Designing a minibinder against 6,7-dimethyl-8-ribityllumazine synthase

Target sequence: MRFAIVRSRFNAPITQALLDGARRGFADAKIESDLVDDYEVPGAFELPVAALWLAQTKKYNAIVCLGCVVRGQTPHFEYVAREAARGIADVALRTGTPVMFGVLTTDTLEQAQARADAAGASASSHAEAQTRSNKGYEAAQSAVDMALLRRKFDI

Starting binder sequence: MREEILRRKEKAVRVAKEDGDDEAFFREMHEFMAAIMRAAEEGEFKPEYWDIVEEFKREVFGNV

Co-folded model of the target and the binder:
């Protein structure tokens, strides 16, 4: 099975931590690293179009979209998040390719860092548990689950 | 298709700048993105449409 990750460049330290988590999630699901392609877009607003292009290639069993939008960082931040969520769902419905929504929408940067388990932010004895709480890790696990579910229907 | 994308962009920008009606702005932004998505789905998407998207983002969100 082959997967794509599309990562927003906006809030790059956080979205990089989400990408790292997603790659760990695929590795733990026994997906070889060369079967996971990653792509970058400027921000969460671009995630739906990139996901649509990737789905149209028919190369991917599922797609993971990663982004981070924090209150006050951009005008109308809530509408960026709403449109990304709606557009990503629309891609999945129109193409039949599962598209996972790994976009953080938080009130503070600290909340986003906690949900992404930002690299080096946690030197705790619970590093494995924090990896599994990473939103990117969860999205990758869900992508594998959805790809397997879809294969079960032979579609 | 280019003409529709430009028309939708210009309308969304106008509504964003006119004030106070957040739902009208969301509706117009959604329609603008829907036009972009239709072009991409139909294989009609041109690289110049990204310039239209970037201009929209600059005029509405202040991103460059």
């Amino acid at each position: 099975m082959r997967f794509a990750i599309v990562r927003s460049r906006f809030n790059a330290p956080i979205t990089q931590a989400l990408l790292d988590g997603a790659r760990r999630g695929f590795a733990d699901a026994k997906i070889e690293s060369d079967l996971v392609d990653d792509y970058e877009v400027p921000g969460a607003f671009e995630l739906p179009v990139a996901a649509l292009w990737l789905a149209q290639t028919k190369k991917y069993n599922a797609i993971v979209c990663l982004g981070c939008v924090v209150r006050g960082q951009t005008p109308h931040f809530e509408y960026v998040a709403r449109e990304a969520a709606r557009g990503i769902a629309d891609v999945a419905l129109r193409t039949g390719t599962p598209v996972m929504f790994g976009v953080l929408t938080t009130d503070t940067l600290e909340q986003a860092q906690a949900r992404a388990d930002a690299a080096g932010a946690s030197a705790s004895s619970h590093a494995e548990a924090q990896t599994r709480s990473n939103k990117g890790y969860e999205a990758a696990q869900s992508a594998v689950d959805m790809a397997l579910l879809r294969r079960k229907f032979d579609i | 298709m280019r003409e529709e994308i430009l028309r939708r962009k210009e309308k969304a920008v106008r509504v964003a700048k006119e004030d106070g009606d957040d739902e009208a702005f969301f509706r117009e932004m959604h329609e603008f993105m829907a036009a972009i998505m239709r072009a991409a789905e139909e294989g009609e998407f041109k690289p110049e449409y990204w310039d239209i998207v970037e201009e929209f983002k600059r005029e509405v969100f202040g991103n460059v």

All structures here were computed, not measured, so every effect on binding is a prediction too.

The first design carried V53I, and the models suggested it might well bind the target just as before. The starting binder had no reliable placement on the target. In the variant, Ile53 in the binder's third helix lay against target Phe45, a reasonable hydrophobic pairing that brought no clear benefit. The starting sequence remained the current lead.

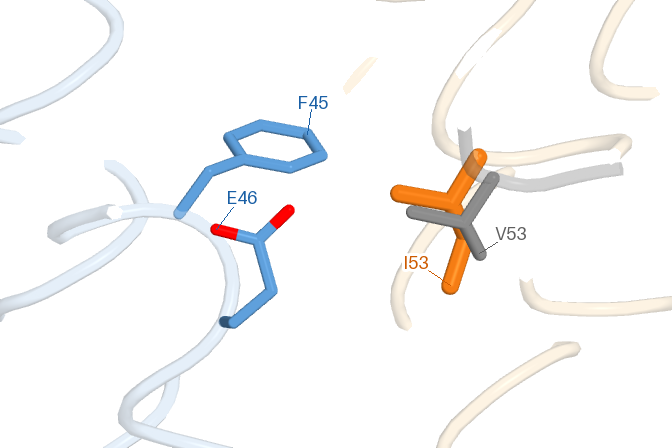
The V53I swap near target Phe45 and Glu46, with the old side chain gray, the new one orange and target residues blue. Only one of the repeated predictions is pictured each time, with dashes for its possible hydrogen bonds; the text follows the consensus of the predictions, so the two can differ.

Once F61L was adopted, the binder was predicted to bind more tightly. A defined pose emerged, in which Leu61, late in the third helix, rested on target His76 and Val80 and made a backbone hydrogen bond to Thr74. Leucine suits such a partly nonpolar patch, but with no dependable earlier pose to compare, its advantage over phenylalanine was unexplained. This became the current lead.

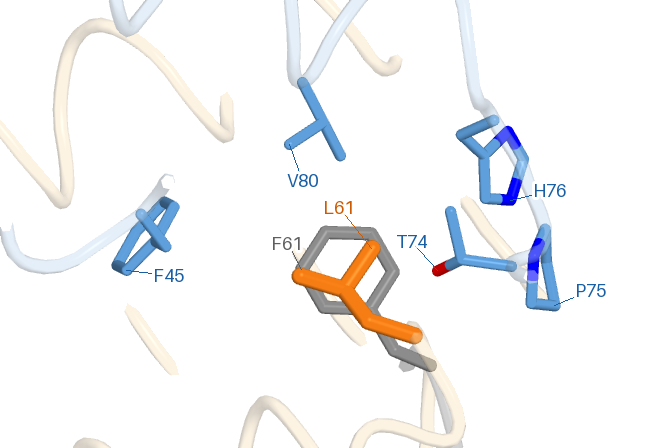
F61L beside target Thr74, His76 and Val80.

For M33R, predicted binding stayed put. Met33, in the binder's second helix, had touched target Phe45 and Glu83. Arginine traded Phe45 for Pro48 and Gly87 and formed salt bridges to Glu83 and Asp90, but it also came close to the target's positive Arg86. The gains and costs may have cancelled, and the swap was set aside.

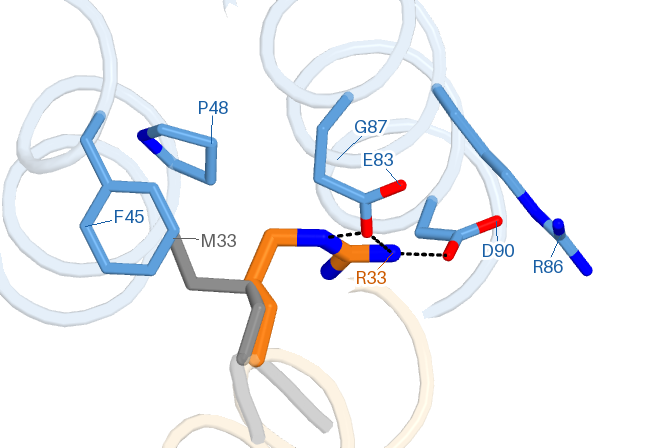
M33R among target Phe45, Glu83, Arg86 and Asp90.

D22E+F32R was flagged for a large predicted loss of affinity. In the second helix, Asp22 had leaned on target Tyr79 and Phe32 on target Phe45, and the variant had no trustworthy pose. Putting a charge in place of an aromatic contact was a plausible cause, though the swaps were not separated. Both were dropped.

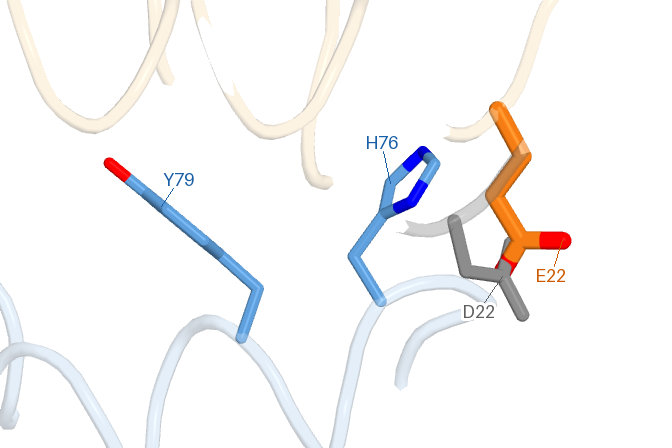
D22E near target His76 and Tyr79.

With E41N, the modelled binder seemed to hold the target as well as before. Glu41, at the far end of the second helix, had a salt bridge to target Arg94 and a backbone hydrogen bond to Gln56. The shorter, neutral asparagine kept only the backbone bond, suggesting that the salt bridge was dispensable. The current lead stood.

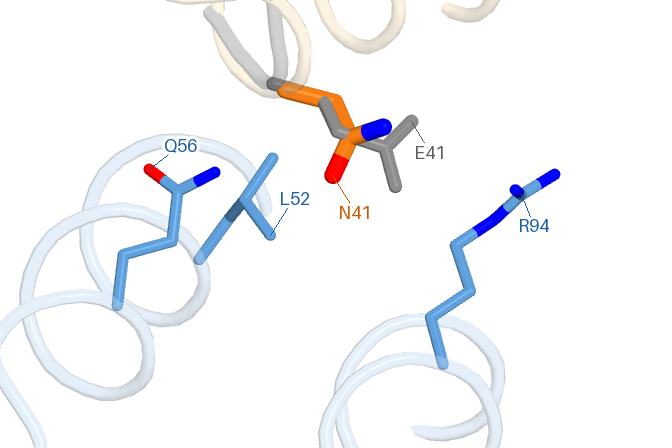
E41N near target Gln56 and Arg94.

Once D22S+K57I was introduced, the binder was expected to bind more loosely. Asp22 had touched target Tyr79, while Lys57 in the third helix had formed a salt bridge with target Glu46. Isoleucine cannot supply that charge, which may have mattered, but the pose became too uncertain to show either new residue's contacts. The pair was discarded.

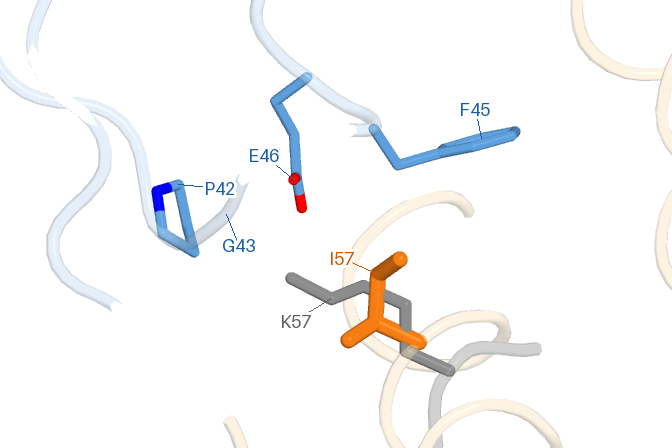
K57I near target Phe45 and Glu46.

For A40Q+L61M, predicted binding went down, and no dependable pose remained. Ala40 in the second helix had sat against target Trp53, where a longer, polar glutamine might have been hard to accommodate. Methionine could also have altered the fit that Leu61 had against target His76 and Val80. Neither could be singled out, and neither was kept.

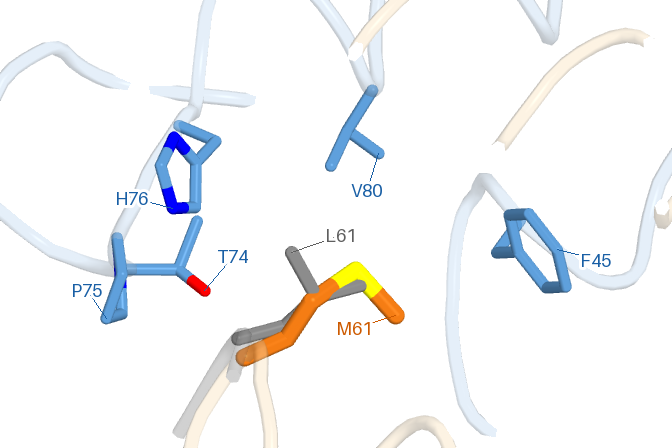
L61M beside target Thr74, His76 and Val80.

M29L+E41Q registered as probably neutral for predicted affinity. Leu29, in the second helix, kept methionine's contacts with target Phe45 and Tyr79 and added Glu83. Gln41 replaced the salt bridge to target Arg94 with a hydrogen bond and retained the backbone bond to Gln56. Binder Asp22 also gained a hydrogen bond to target Tyr79. Both swaps largely preserved the existing interactions, and the current lead was unchanged.

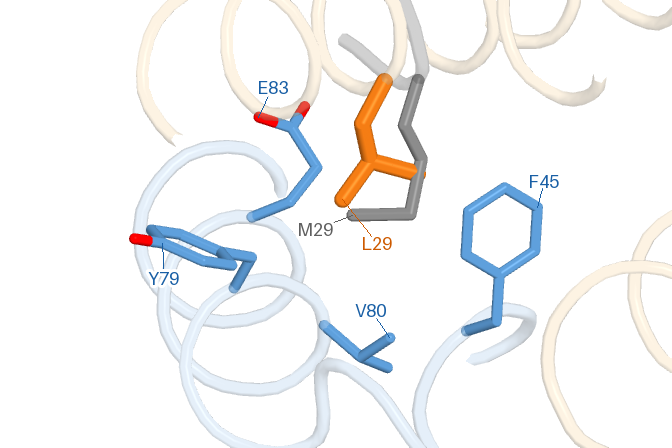
M29L among target Phe45, Tyr79, Val80 and Glu83.

With M37D, the binder was predicted to bind far less avidly. Met37 in the second helix had nestled against target Pro48, Val49 and Leu52, and with aspartate the pose could no longer be trusted. This lone swap pointed to a need for a nonpolar side chain, probably because a short carboxylate covers little of that patch and is costly to strip of water. It was rejected.

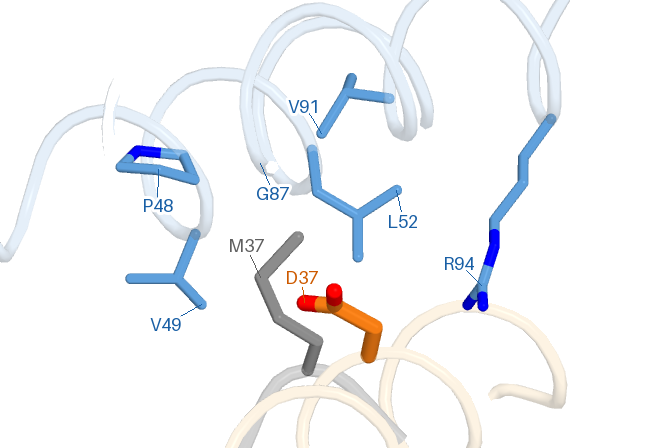
M37D near target Pro48, Val49 and Leu52.

Once F32Y+F56W was in place, the binder was computed to hold on more weakly and had no settled pose. The two phenylalanines, from the second and third helices, had both pressed on target Phe45. The replacements were still aromatic, but added bulk and polar groups that this shared site may not have accepted. The phenylalanines stayed.

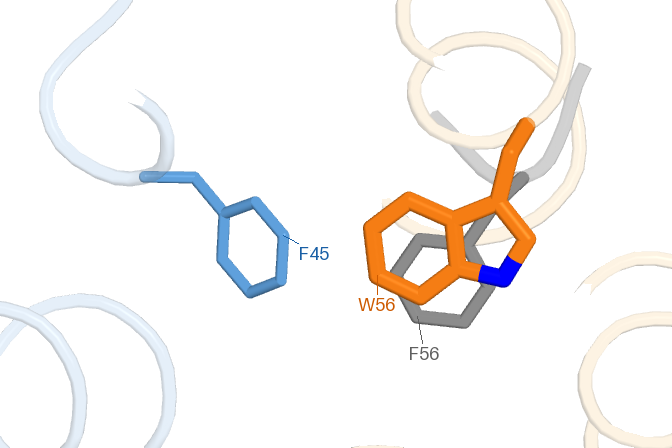
F56W beside target Phe45.

For M29F, predicted binding held steady. The ring kept methionine's contacts with target Phe45 and Tyr79 and extended to Val80 and Glu83. Binder Ile36 and Leu61 also reached target Phe45, while binder Val64 shifted from target Phe10 to Val80. The contacts did not explain why broader packing brought no gain, and the swap was not taken up.

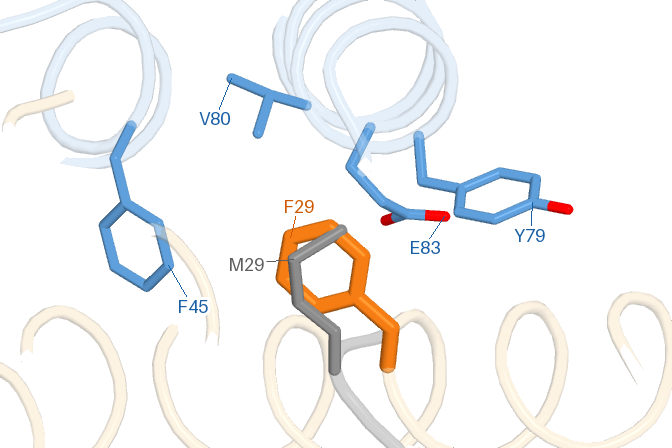
M29F among target Phe45, Tyr79, Val80 and Glu83.

D22S on its own was marked as making little difference to predicted affinity. Serine only grazed target Tyr79, but the binder's neighboring Asp21 moved onto Tyr79 and hydrogen-bonded to target His76, perhaps compensating. This implicated K57I, alone or in combination, in the earlier D22S+K57I loss. The current lead kept Asp22.

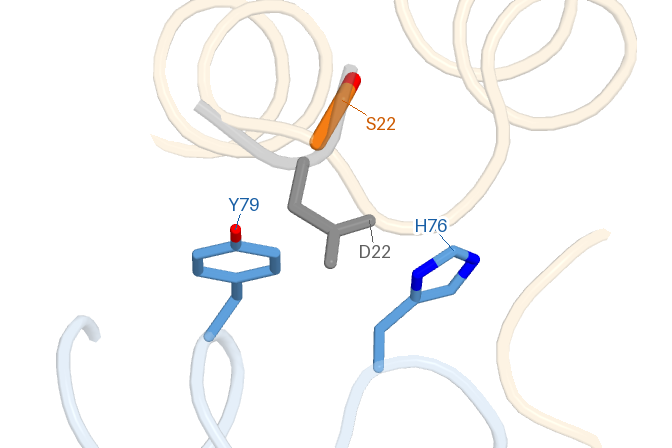
D22S near target His76 and Tyr79.

With L61A, the binder was expected to bind much as before. Alanine kept none of leucine's steady contacts with target Thr74, His76 and Val80, and binder Val64 left target Phe10. Evidently those contacts were not essential, so they were an incomplete explanation for the earlier gain from F61L. Leucine was retained.

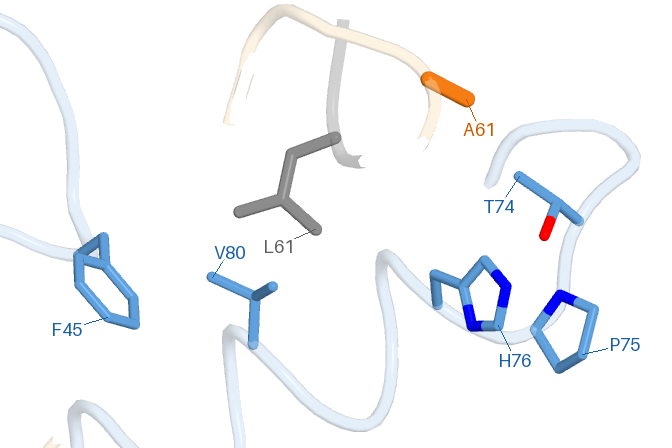
L61A near target Thr74, His76 and Val80.

Once D22F+F26Y+M37S was applied, the binder was predicted to bind far more loosely, with no credible pose. Along the second helix, Asp22 had touched target Tyr79, Phe26 had lain on Tyr79 and Arg82, and Met37 had covered Pro48, Val49 and Leu52. A small polar residue at position 37 echoed M37D and was a likely contributor, though not an isolated one. All three swaps were dropped.

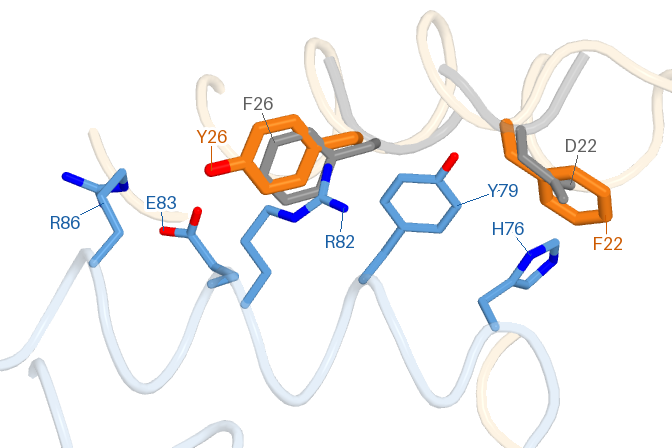
F26Y and D22F near target His76, Tyr79 and Arg82.

For F25S+I36Q+V60N, computed binding fell and the pose became uncertain. In the second helix, Phe25 had rested on target His76 and Ile36 had brushed Val49. In the third, Val60 had only skimmed target Pro75 and His76. Making all three polar could have weakened the interface or the binder's own core, and the design was abandoned.

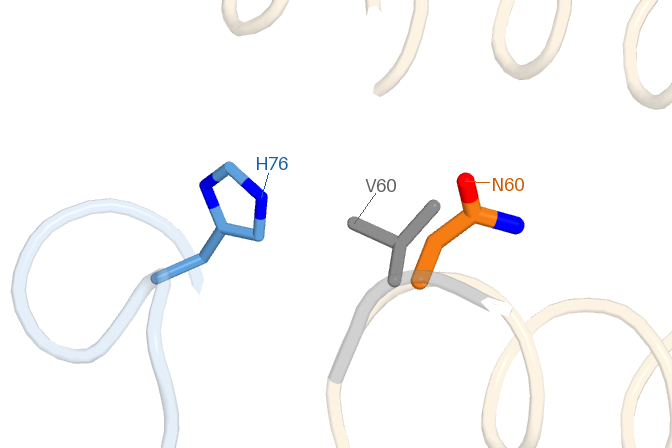
V60N near target His76.

F26M+H30W was flagged as leaving predicted affinity about level. Met26 kept the contacts with target Tyr79 and Arg82 and added Glu83. One turn along the second helix, Trp30 lay across target Glu83, Arg86 and Gly87 but gave up histidine's hydrogen bonds to Glu83 and Arg86. Binder Met37 also slipped off target Val49 and Leu52. New packing may simply have offset these losses, and the current lead held.

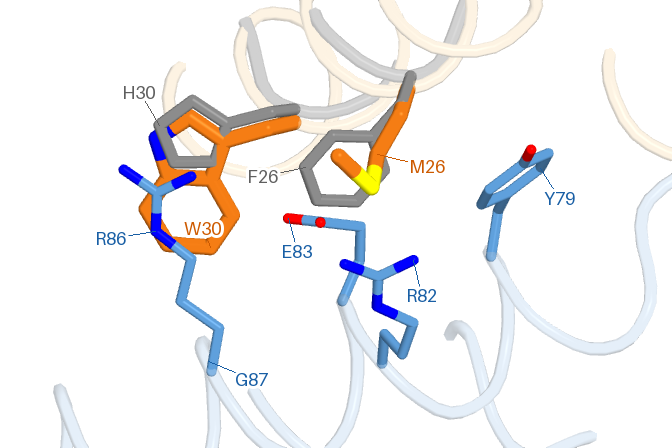
H30W and F26M along target Tyr79, Arg82, Glu83 and Arg86.

With F26A+M29F, the models indicated that the binder might well bind more avidly. Ala26 still touched target Tyr79 but released Arg82, while Phe29 spanned target Phe45, Tyr79, Val80 and Glu83. Binder Ile36 gained target Phe45, and binder Asp22 and Val64 lost their contacts with target Tyr79 and Phe10. Since M29F alone had been neutral, the gain appeared to need Ala26, possibly because a small neighbor let the new ring settle. The pair entered the current lead.

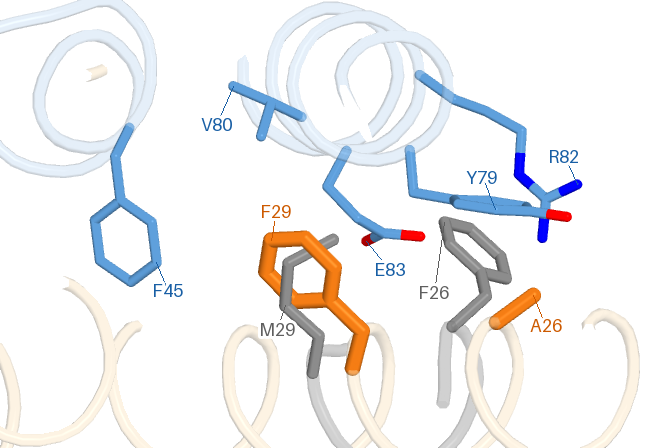
M29F and F26A near target Phe45, Tyr79, Val80 and Glu83.

Once M33R+M37F was added, the binder was predicted to grip more tightly. Arg33 kept methionine's contacts with target Phe45 and Glu83 and formed both a salt bridge to Glu83 and a hydrogen bond to its backbone, although Arg86 remained close. Phe37 kept target Pro48 and Leu52, gave up Val49, and reached Asp90, Val91 and Arg94. Binder Ala40 picked up target Val49, while binder Ile36 and Phe56 left target Phe45. M33R had been neutral in an earlier background, so the ring's wider coverage plausibly helped, but M37F was never tried alone. Both swaps were carried forward.

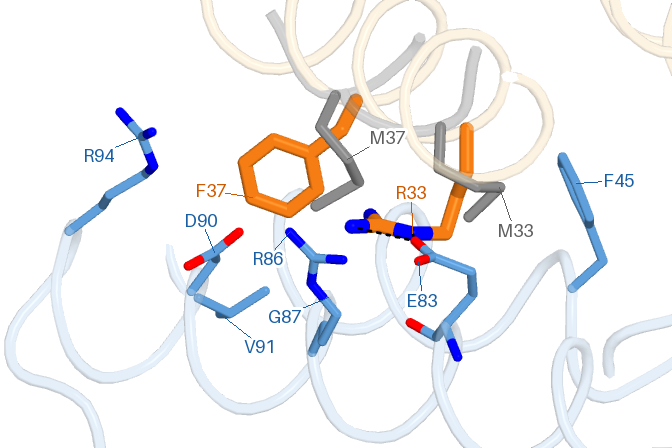
M37F and M33R near target Phe45, Glu83, Asp90, Val91 and Arg94.

For E3P+K17H+L61F, predicted binding went up. In the first helix, position 3 made no steady target contact before or after, whereas His17 hydrogen-bonded to target His76, which lysine had not done. The restored Phe61 lost leucine's backbone bond but lay across target Thr74, Pro75, His76 and Val80. Binder Ile36 regained target Phe45, and binder Val64 left target Thr74 and Val80. No swap could be credited alone, but the best residue at position 61 seemed to depend on its surroundings. This became the current lead.

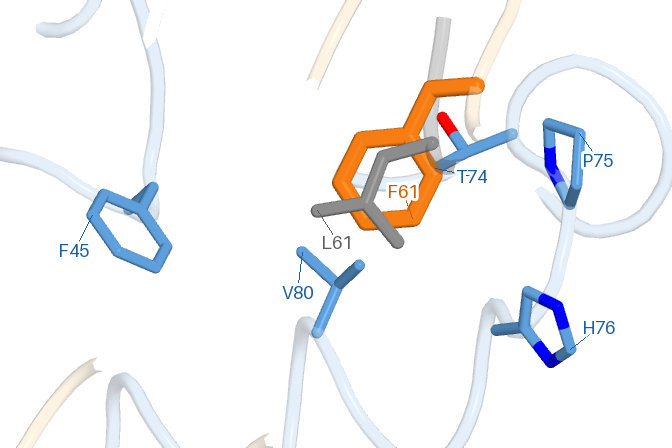
L61F against target Thr74, Pro75, His76 and Val80.

That design was the best overall, with a confidently modelled interface and far stronger predicted binding than the start. It carried E3P+K17H+F26A+M29F+M33R+M37F, with position 61 back at phenylalanine.

Final binder sequence: MRPEILRRKEKAVRVAHEDGDDEAFAREFHEFRAAIFRAAEEGEFKPEYWDIVEEFKREVFGNV

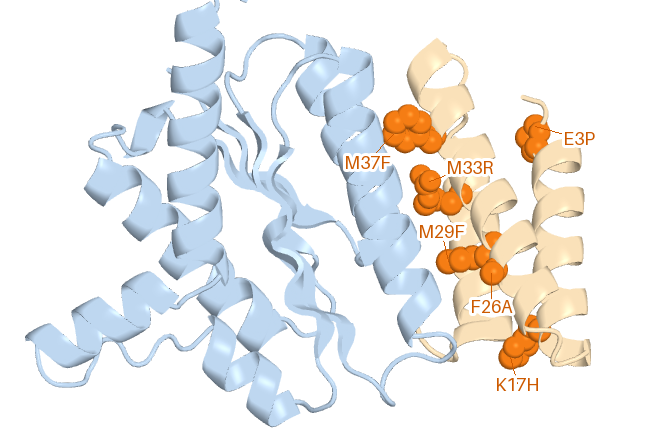
The final complex, with the target pale blue, the binder pale orange and side chains that differ from the start as orange spheres.

Against this target, the predictions favored a largely nonpolar face on the binder's second helix, supported by the third. Binder Phe29, Phe32, Ile36 and Val53 surrounded target Phe45, while binder Phe25 and a small Ala26 met target Tyr79. Position 37 favored a large hydrophobic side chain against target Pro48, Leu52 and Val91, with a small Ala40 nearby. Binder Phe61 covered the target's Thr74 to His76 loop and Val80, and binder Trp50 and Phe45 lay against target Trp53.

The favored polar partners were binder His30 and Arg33 for target Glu83, binder Lys57 for target Glu46, and binder His17 for target His76. Position 41 tolerated neutral amides in place of its salt bridge, and position 22 tolerated serine. The clearest thing to avoid was aspartate at position 37. Combined swaps also argued, less directly, against serine there, a charge at 32, polar residues at 25, 36 and 60, extra bulk at 32, 40 and 56, and removing the charge at 57.